# Swapping side chains on a minibinder for a thioesterase domain-containing protein

The target was a thioesterase domain-containing protein from Acetobacteraceae.

Target sequence: MALGTAEFDPVTAGWSEREAGGFTDLVGPLWARRDSEGWAYGLLAGPQHANVHGIVHGGMLMTLIDNALGLTVWEATGRQPAVTMQLNTQFIAAARPGDFIEARGEVLRVARSVVFVRGVLSVRGETVLAADGVWKVIRSSNQK

Starting binder sequence: MSRFSSDEGEPLSDDEFDEHVDAILEIYEDEDSGMTHDDLINYLWALIENRISKEDLKRIREEYR

In silico complex, binder last:
């Protein structure tokens, strides 16, 4: 088998590419898979995600968890737009190019105007980042 | 000493929770209130942890009047 990225194929592992757009085109693609615990999201890390030391940039990990939690909120609210109000993170372990970084979010509470969430990034079952946050639901001025 | 007291009786209903969230957000969005983003976040997490009673919300509104 070829080394690195050739060993992991998200499609073969049951992942589907999420629709691209905006910022996701710059860093993506983002992957998604549904299982018995709900939705998981993923990124196949490449050299473009690494810092000068060859590990995935902390900002890229924050981008991934922010997108994953935003999608978690999107699903939990019946697809209401929301924006990040607070994202708190702990960087626990390194990720490297070639890693498939899995993101999973959990809703703690859905309120009318905000959603409370937490989540993790993991590589092969080992946590690399933990997060919690608050998303602000965007309401249309024409609707309640 | 706790930052917020809990009224030991009843937890907030879903409607009351929503009202408290909206009230805190309204205070934050009023530029004259003086509520910081850190204050906002702390109050919101205190709500989810059931550490803000109906009386606590009344005090918060008075504080940022």

Every structure and binding change described here was computed by a prediction model, and none was measured.

## The N-terminal loop and helices 1 and 2

The first variant made the swap R3K, and its predicted effect was neutral. Position 3 lies in the binder's N-terminal loop, where neither arginine nor lysine kept up a contact with the target. The starting sequence remained the working design.

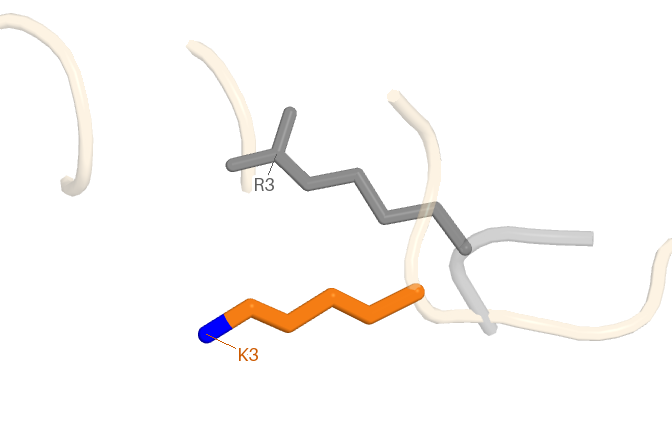
R3K is shown with the old side chain in gray and the new one in orange; target residues, blue in close-ups, are too distant to appear here. Dashes in these pictures mark polar contacts in a single prediction; some don't hold up in repeat predictions, and the text doesn't count them.

D22E+L40M also had a neutral predicted effect and was set aside. On binder helix 1, D22 had formed a salt bridge with target R112 and a hydrogen bond to target S113, and the longer glutamate kept only the hydrogen bond. On helix 2, methionine lay against target M85 as leucine had. Binder V21, L25 and I48 lost touch with target V114, K136 and L108, respectively, and the contacts do not explain why these losses went unpenalized.

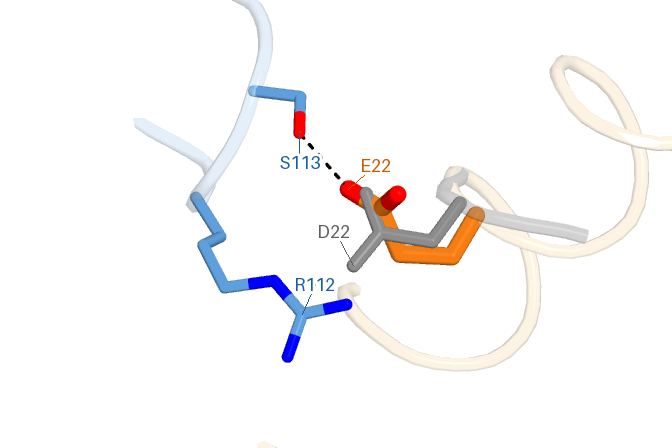
D22E is shown beside target R112 and S113.

With F4L, predicted binding was essentially unchanged, and the swap was not kept. Both side chains are hydrophobic, but neither settled against the target from this loop position.

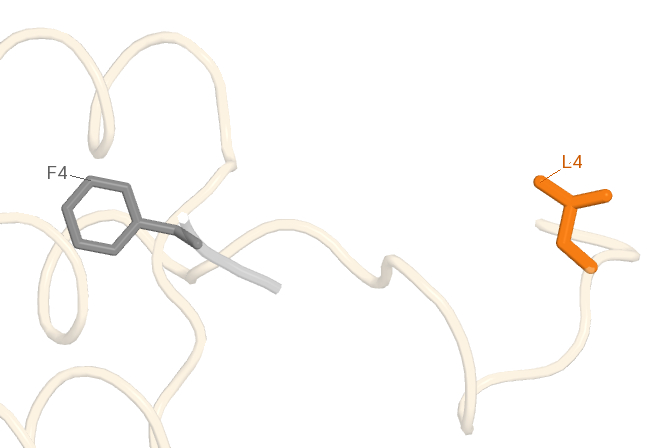
F4L is shown with the old binder overlaid on the new pose and no target residue nearby.

The predicted effect of H37F+W45A, both on helix 2, was negative. Binder H37 had rested on target M85 and hydrogen-bonded to its backbone. Phenylalanine preserved the packing but has no polar side-chain atom to make that bond. Binder W45 had hydrogen-bonded to target Q86 and covered the strand residues L108, F116, D132, G133 and V134, none of which alanine reached. Binder L40 also came away from target M85, and binder I48 from target L108. Removing the large ring was probably costly, though the pairing prevents assigning blame. Both swaps were dropped.

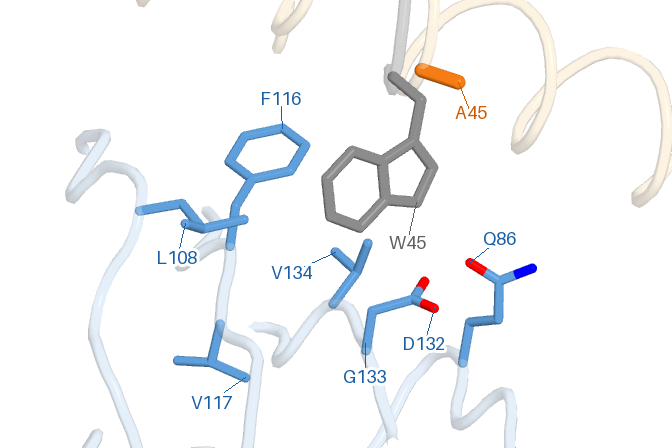
W45A is shown among target residues including Q86, L108, F116 and V134.

## Helix 2 against the target's strands

For E8P+I41M, the predicted effect was positive, and this variant became the working design. Binder I41 had touched target M85 and Q86. The longer, more flexible methionine kept those neighbors and also reached target V134, while binder W45 gave up its contact with target D132. Loop position 8 had no lasting target contact before or after. Methionine may fit the strand surface better, or proline may help by stiffening the loop, but neither was tested alone.

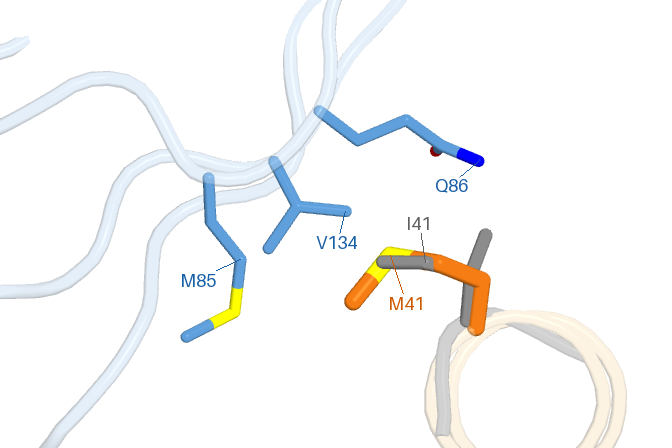
I41M is shown with target M85, Q86 and V134.

I48K had a positive predicted effect and was carried forward too. The lysine lay against the same target residues as the isoleucine: L108, R109 and F116. Lysine can pack with the hydrocarbon part of its side chain while leaving its charged tip in water. The unchanged contacts do not account for the gain, but one possibility is that this helical site prefers a residue without isoleucine's branch next to the backbone.

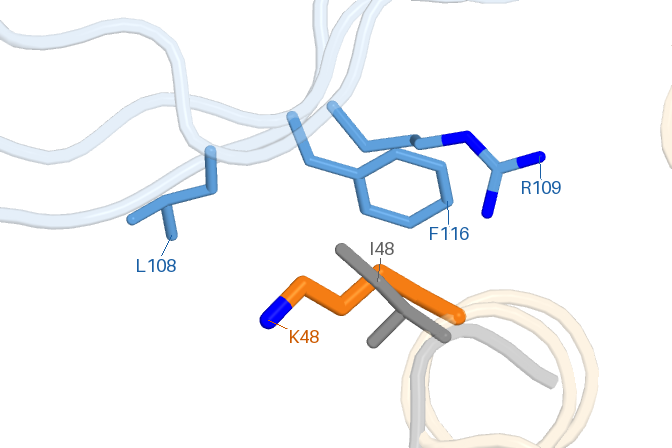
I48K is shown with target L108, R109 and F116.

## Helix 1 and its surroundings

D22Y gave a negative predicted effect and was discarded. The binder's aspartate had engaged a target loop through a salt bridge to R112 and a hydrogen bond to S113. Tyrosine made neither and leaned on target R139 instead. Since the earlier glutamate variant had tolerated losing the salt bridge, the likelier problems were the missing hydrogen bond, the loss of negative charge or the bulk of the ring.

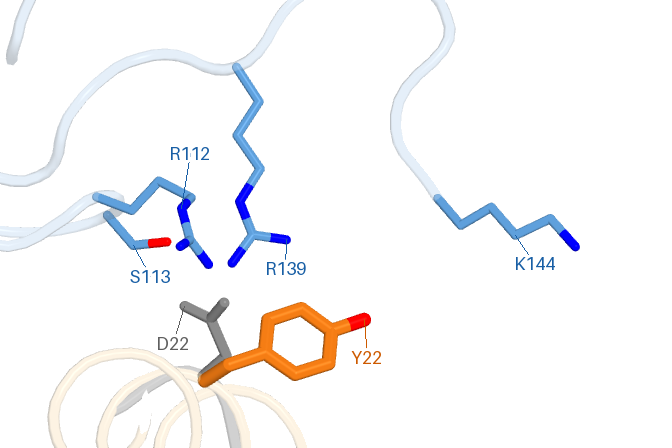
D22Y is shown with target R112, S113, R139 and K144.

The predicted effect of H20Y+L47V was positive, so both swaps joined the working design. Position 20 sits on binder helix 1 and position 47 on helix 2, and neither consistently touched the target in its old or new form. The contacts offer no explanation, although a change in how the helices sit together is conceivable.

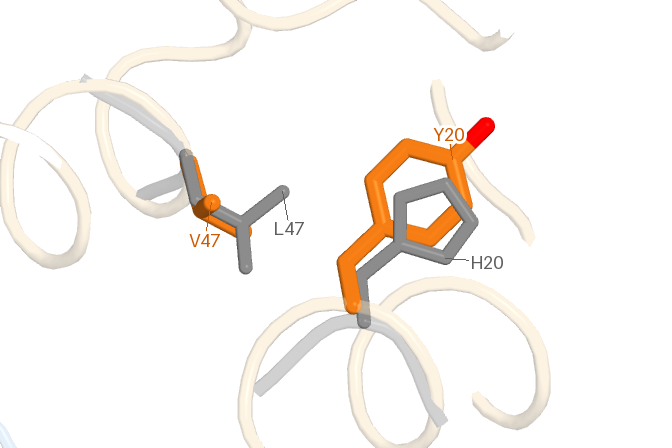
H20Y+L47V is shown, with no target residue within drawing distance.

D18F+L25Q produced a strongly negative predicted effect and was not kept. Binder D18 had held target R112 through a salt bridge, a hydrogen bond to its backbone and close packing. Phenylalanine offered only packing, against target A111 and R112. Binder L25 had lain along target K136, whereas glutamine hydrogen-bonded to it and to target S113.

The changes spread further. Binder V21 lost target V114, binder D22 lost its bond to target S113, and binder H37 stopped packing against target M85. A new salt bridge from binder E29 to target K136 did not compensate, nor did the return of a lapsed contact between binder M41 and target V134. Losing the polar grip on R112 is a plausible cause, but L25Q may share the responsibility.

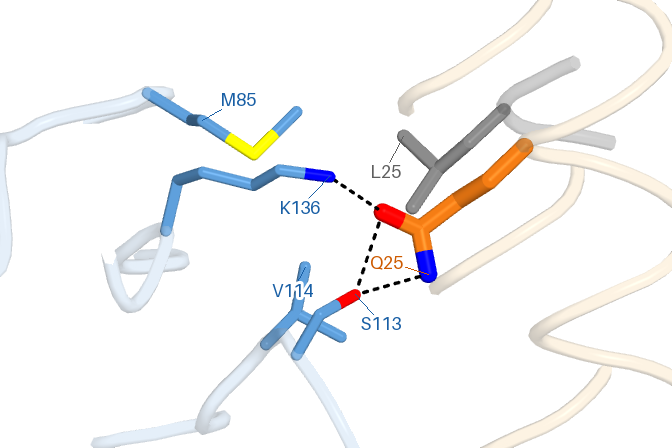
L25Q is shown with target M85, S113, V114 and K136.

## The binder's loops, helix 3 and helix 2

F4L+I52L was neutral in its predicted effect, leaving the working design as it was. Both swaps exchanged one hydrophobic loop residue for another, with no stable target contact on either side of the exchange. The result agreed with that of F4L alone.

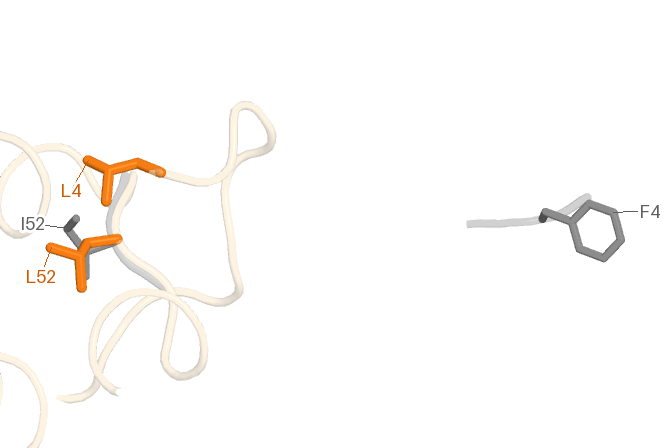
F4L+I52L is shown with the old binder superimposed on the new pose and no target residue in range.

S6E+K58E likewise made no appreciable difference to predicted binding and was left behind. These swaps, in the N-terminal loop and helix 3, made the binder more negative, but neither site engaged the target before or after. Although the target presents arginines and a lysine at the interface, acidic residues placed away from them seemed to add nothing.

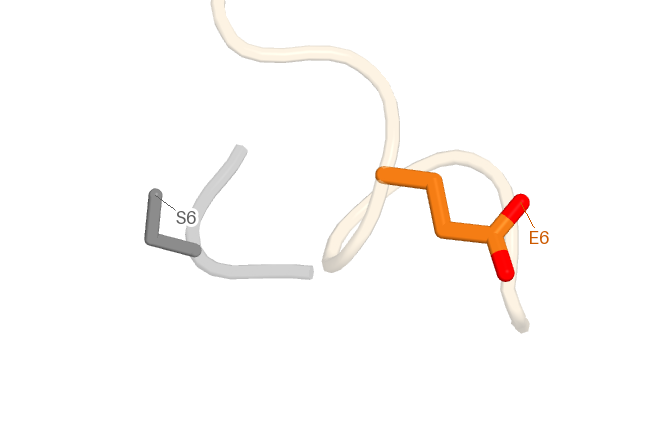
S6E is shown with the old binder laid over the new pose and no target residue close by.

For W45F alone, the predicted effect was strongly negative, and tryptophan stayed. The smaller ring still met target F116 and V134, but it no longer reached target L108 or G133, and it lacks the ring NH with which tryptophan can bond to target Q86. Binder K48 also slipped off target R109, while binder E29 gained a salt bridge to target K136. An aromatic ring was apparently not enough. Together with the alanine variant, this suggests that the site needs tryptophan's breadth, its hydrogen bond or both.

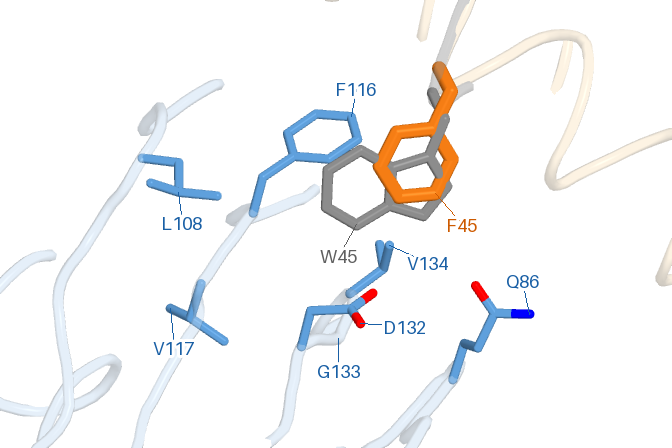
W45F is shown among target residues including Q86, L108, F116, G133 and V134.

M1G had a neutral predicted effect and was not adopted. The binder's first residue had no steady partner on the target as either methionine or glycine, so removing its side chain took nothing from the interface.

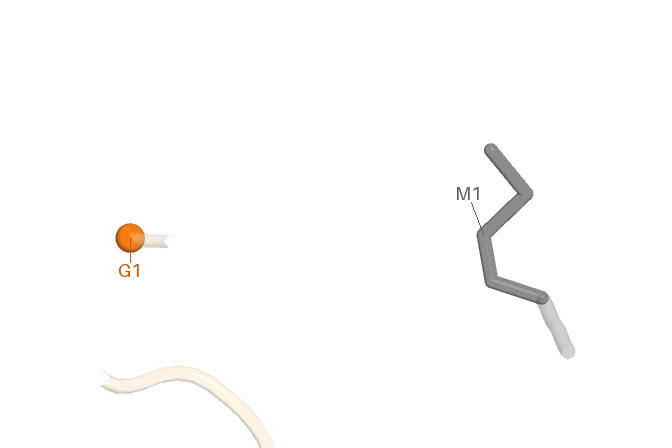
M1G is shown with the old binder overlaid on the new pose and no target residue near enough to draw.

On helix 2, D39E+E49D was also predicted to be neutral, and the working design stood. One acidic side chain grew and the other shrank, with neither position holding on to the target at either length. Binder K48 lost its contact with target R109, which suggests that this contact is dispensable and was not the main trouble with W45F.

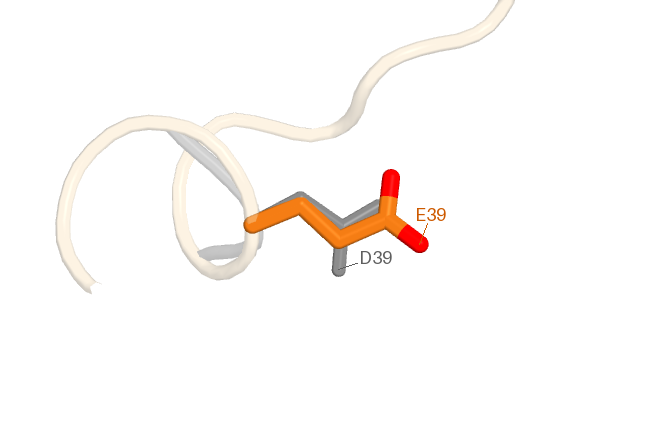
D39E is shown without any target residue in range.

## Both helices along the target's L108 to F116 segment

The predicted effect of F17V+L25S was strongly negative, and the pair was rejected. Binder F17 had spread across target R109, A111 and F116, while the smaller valine reached only R109. Serine at binder position 25 lost leucine's contact with target K136 and found no replacement. Both swaps stripped hydrophobic surface from helix 1, which probably explains the drop, though their separate shares are unknown.

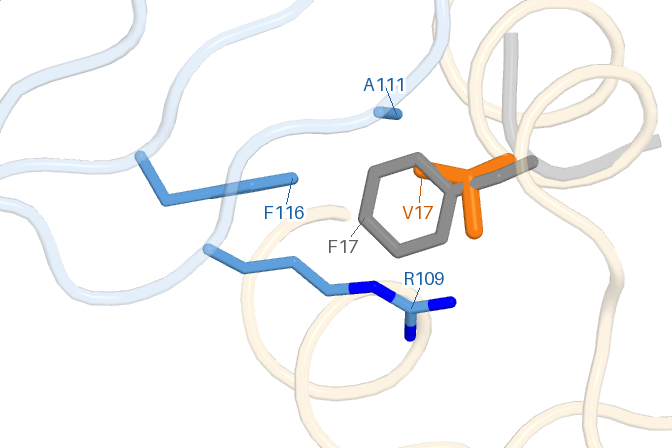
F17V is shown with target R109, A111 and F116, with the old binder superimposed on the new pose.

K48L came out neutral for predicted binding, so lysine remained. Leucine touched the same target residues, L108, R109 and F116, and binder M41 again picked up target V134. This makes it unlikely that the gain from I48K depended on positive charge. Lysine and leucine both favor helices more than isoleucine does, and both lack its branch next to the backbone, an interpretation that fits all three residues.

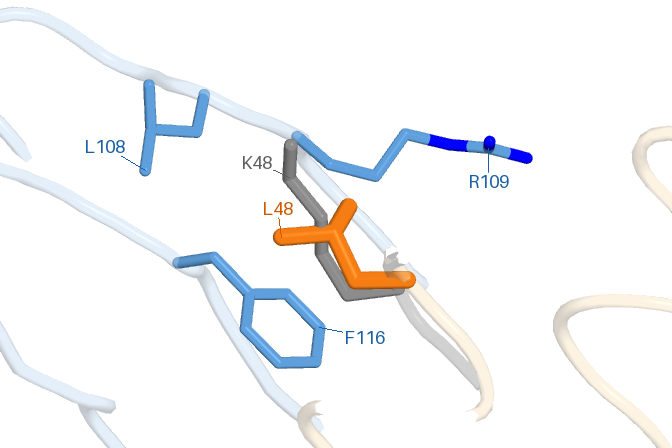
K48L is shown with target L108, R109 and F116.

D18N+L25R had a negative predicted effect and was not carried forward. Asparagine preserved the packing on target R112 and the hydrogen bond to its backbone, but a neutral side chain cannot form the salt bridge. The binder's new arginine hydrogen-bonded to target S113 and lay against target V114 and K136, bringing its positive charge close to that of K136. Binder M41 also reached target V134. Lost attraction, added repulsion or both may have outweighed the extra contacts.

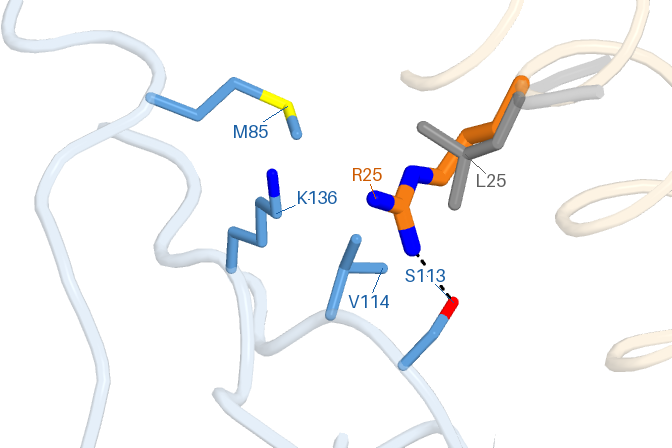
L25R is shown with target M85, S113, V114 and K136.

## The whole interface

The best design overall carried E8P+H20Y+I41M+L47V+I48K. Its predicted binding was far better than that of the starting design, and its interface was modelled with confidence.

Final binder sequence: MSRFSSDPGEPLSDDEFDEYVDAILEIYEDEDSGMTHDDLMNYLWAVKENRISKEDLKRIREEYR

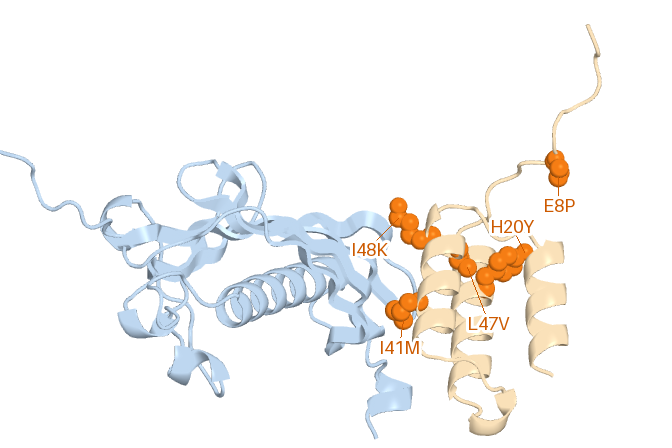
The final complex is shown with the target in pale blue, the binder in pale orange and the side chains that differ from the start as orange spheres.

The predictions favor a binder that covers the target's strands with large side chains and meets its R112 loop with acidic ones. On binder helix 2, the clearest preference is for W45, which spans target L108, F116, G133 and V134 and bonds to target Q86. Binder H37, L40 and M41 gather around target M85, and binder L44 rests on target F116. At position 48, lysine or leucine appears preferable to isoleucine.

On helix 1, the favored pattern is hydrophobic F17, V21 and L25 alongside acidic D14, D18 and D22. D14 pairs with target R109, D18 and D22 pair with target R112, and D22 also bonds to target S113. The evidence for positions 17, 18 and 25 comes from paired swaps, and that for 14, 21 and 44 from modelled contacts alone.

The predictions argue against shrinking binder W45 or the F17 and L25 pair, replacing D18 or D22 with uncharged residues, and placing a positive charge beside target K136. Most swaps away from the interface were neutral, but H20Y+L47V suggests that helix positions without a direct target contact can still improve predicted binding.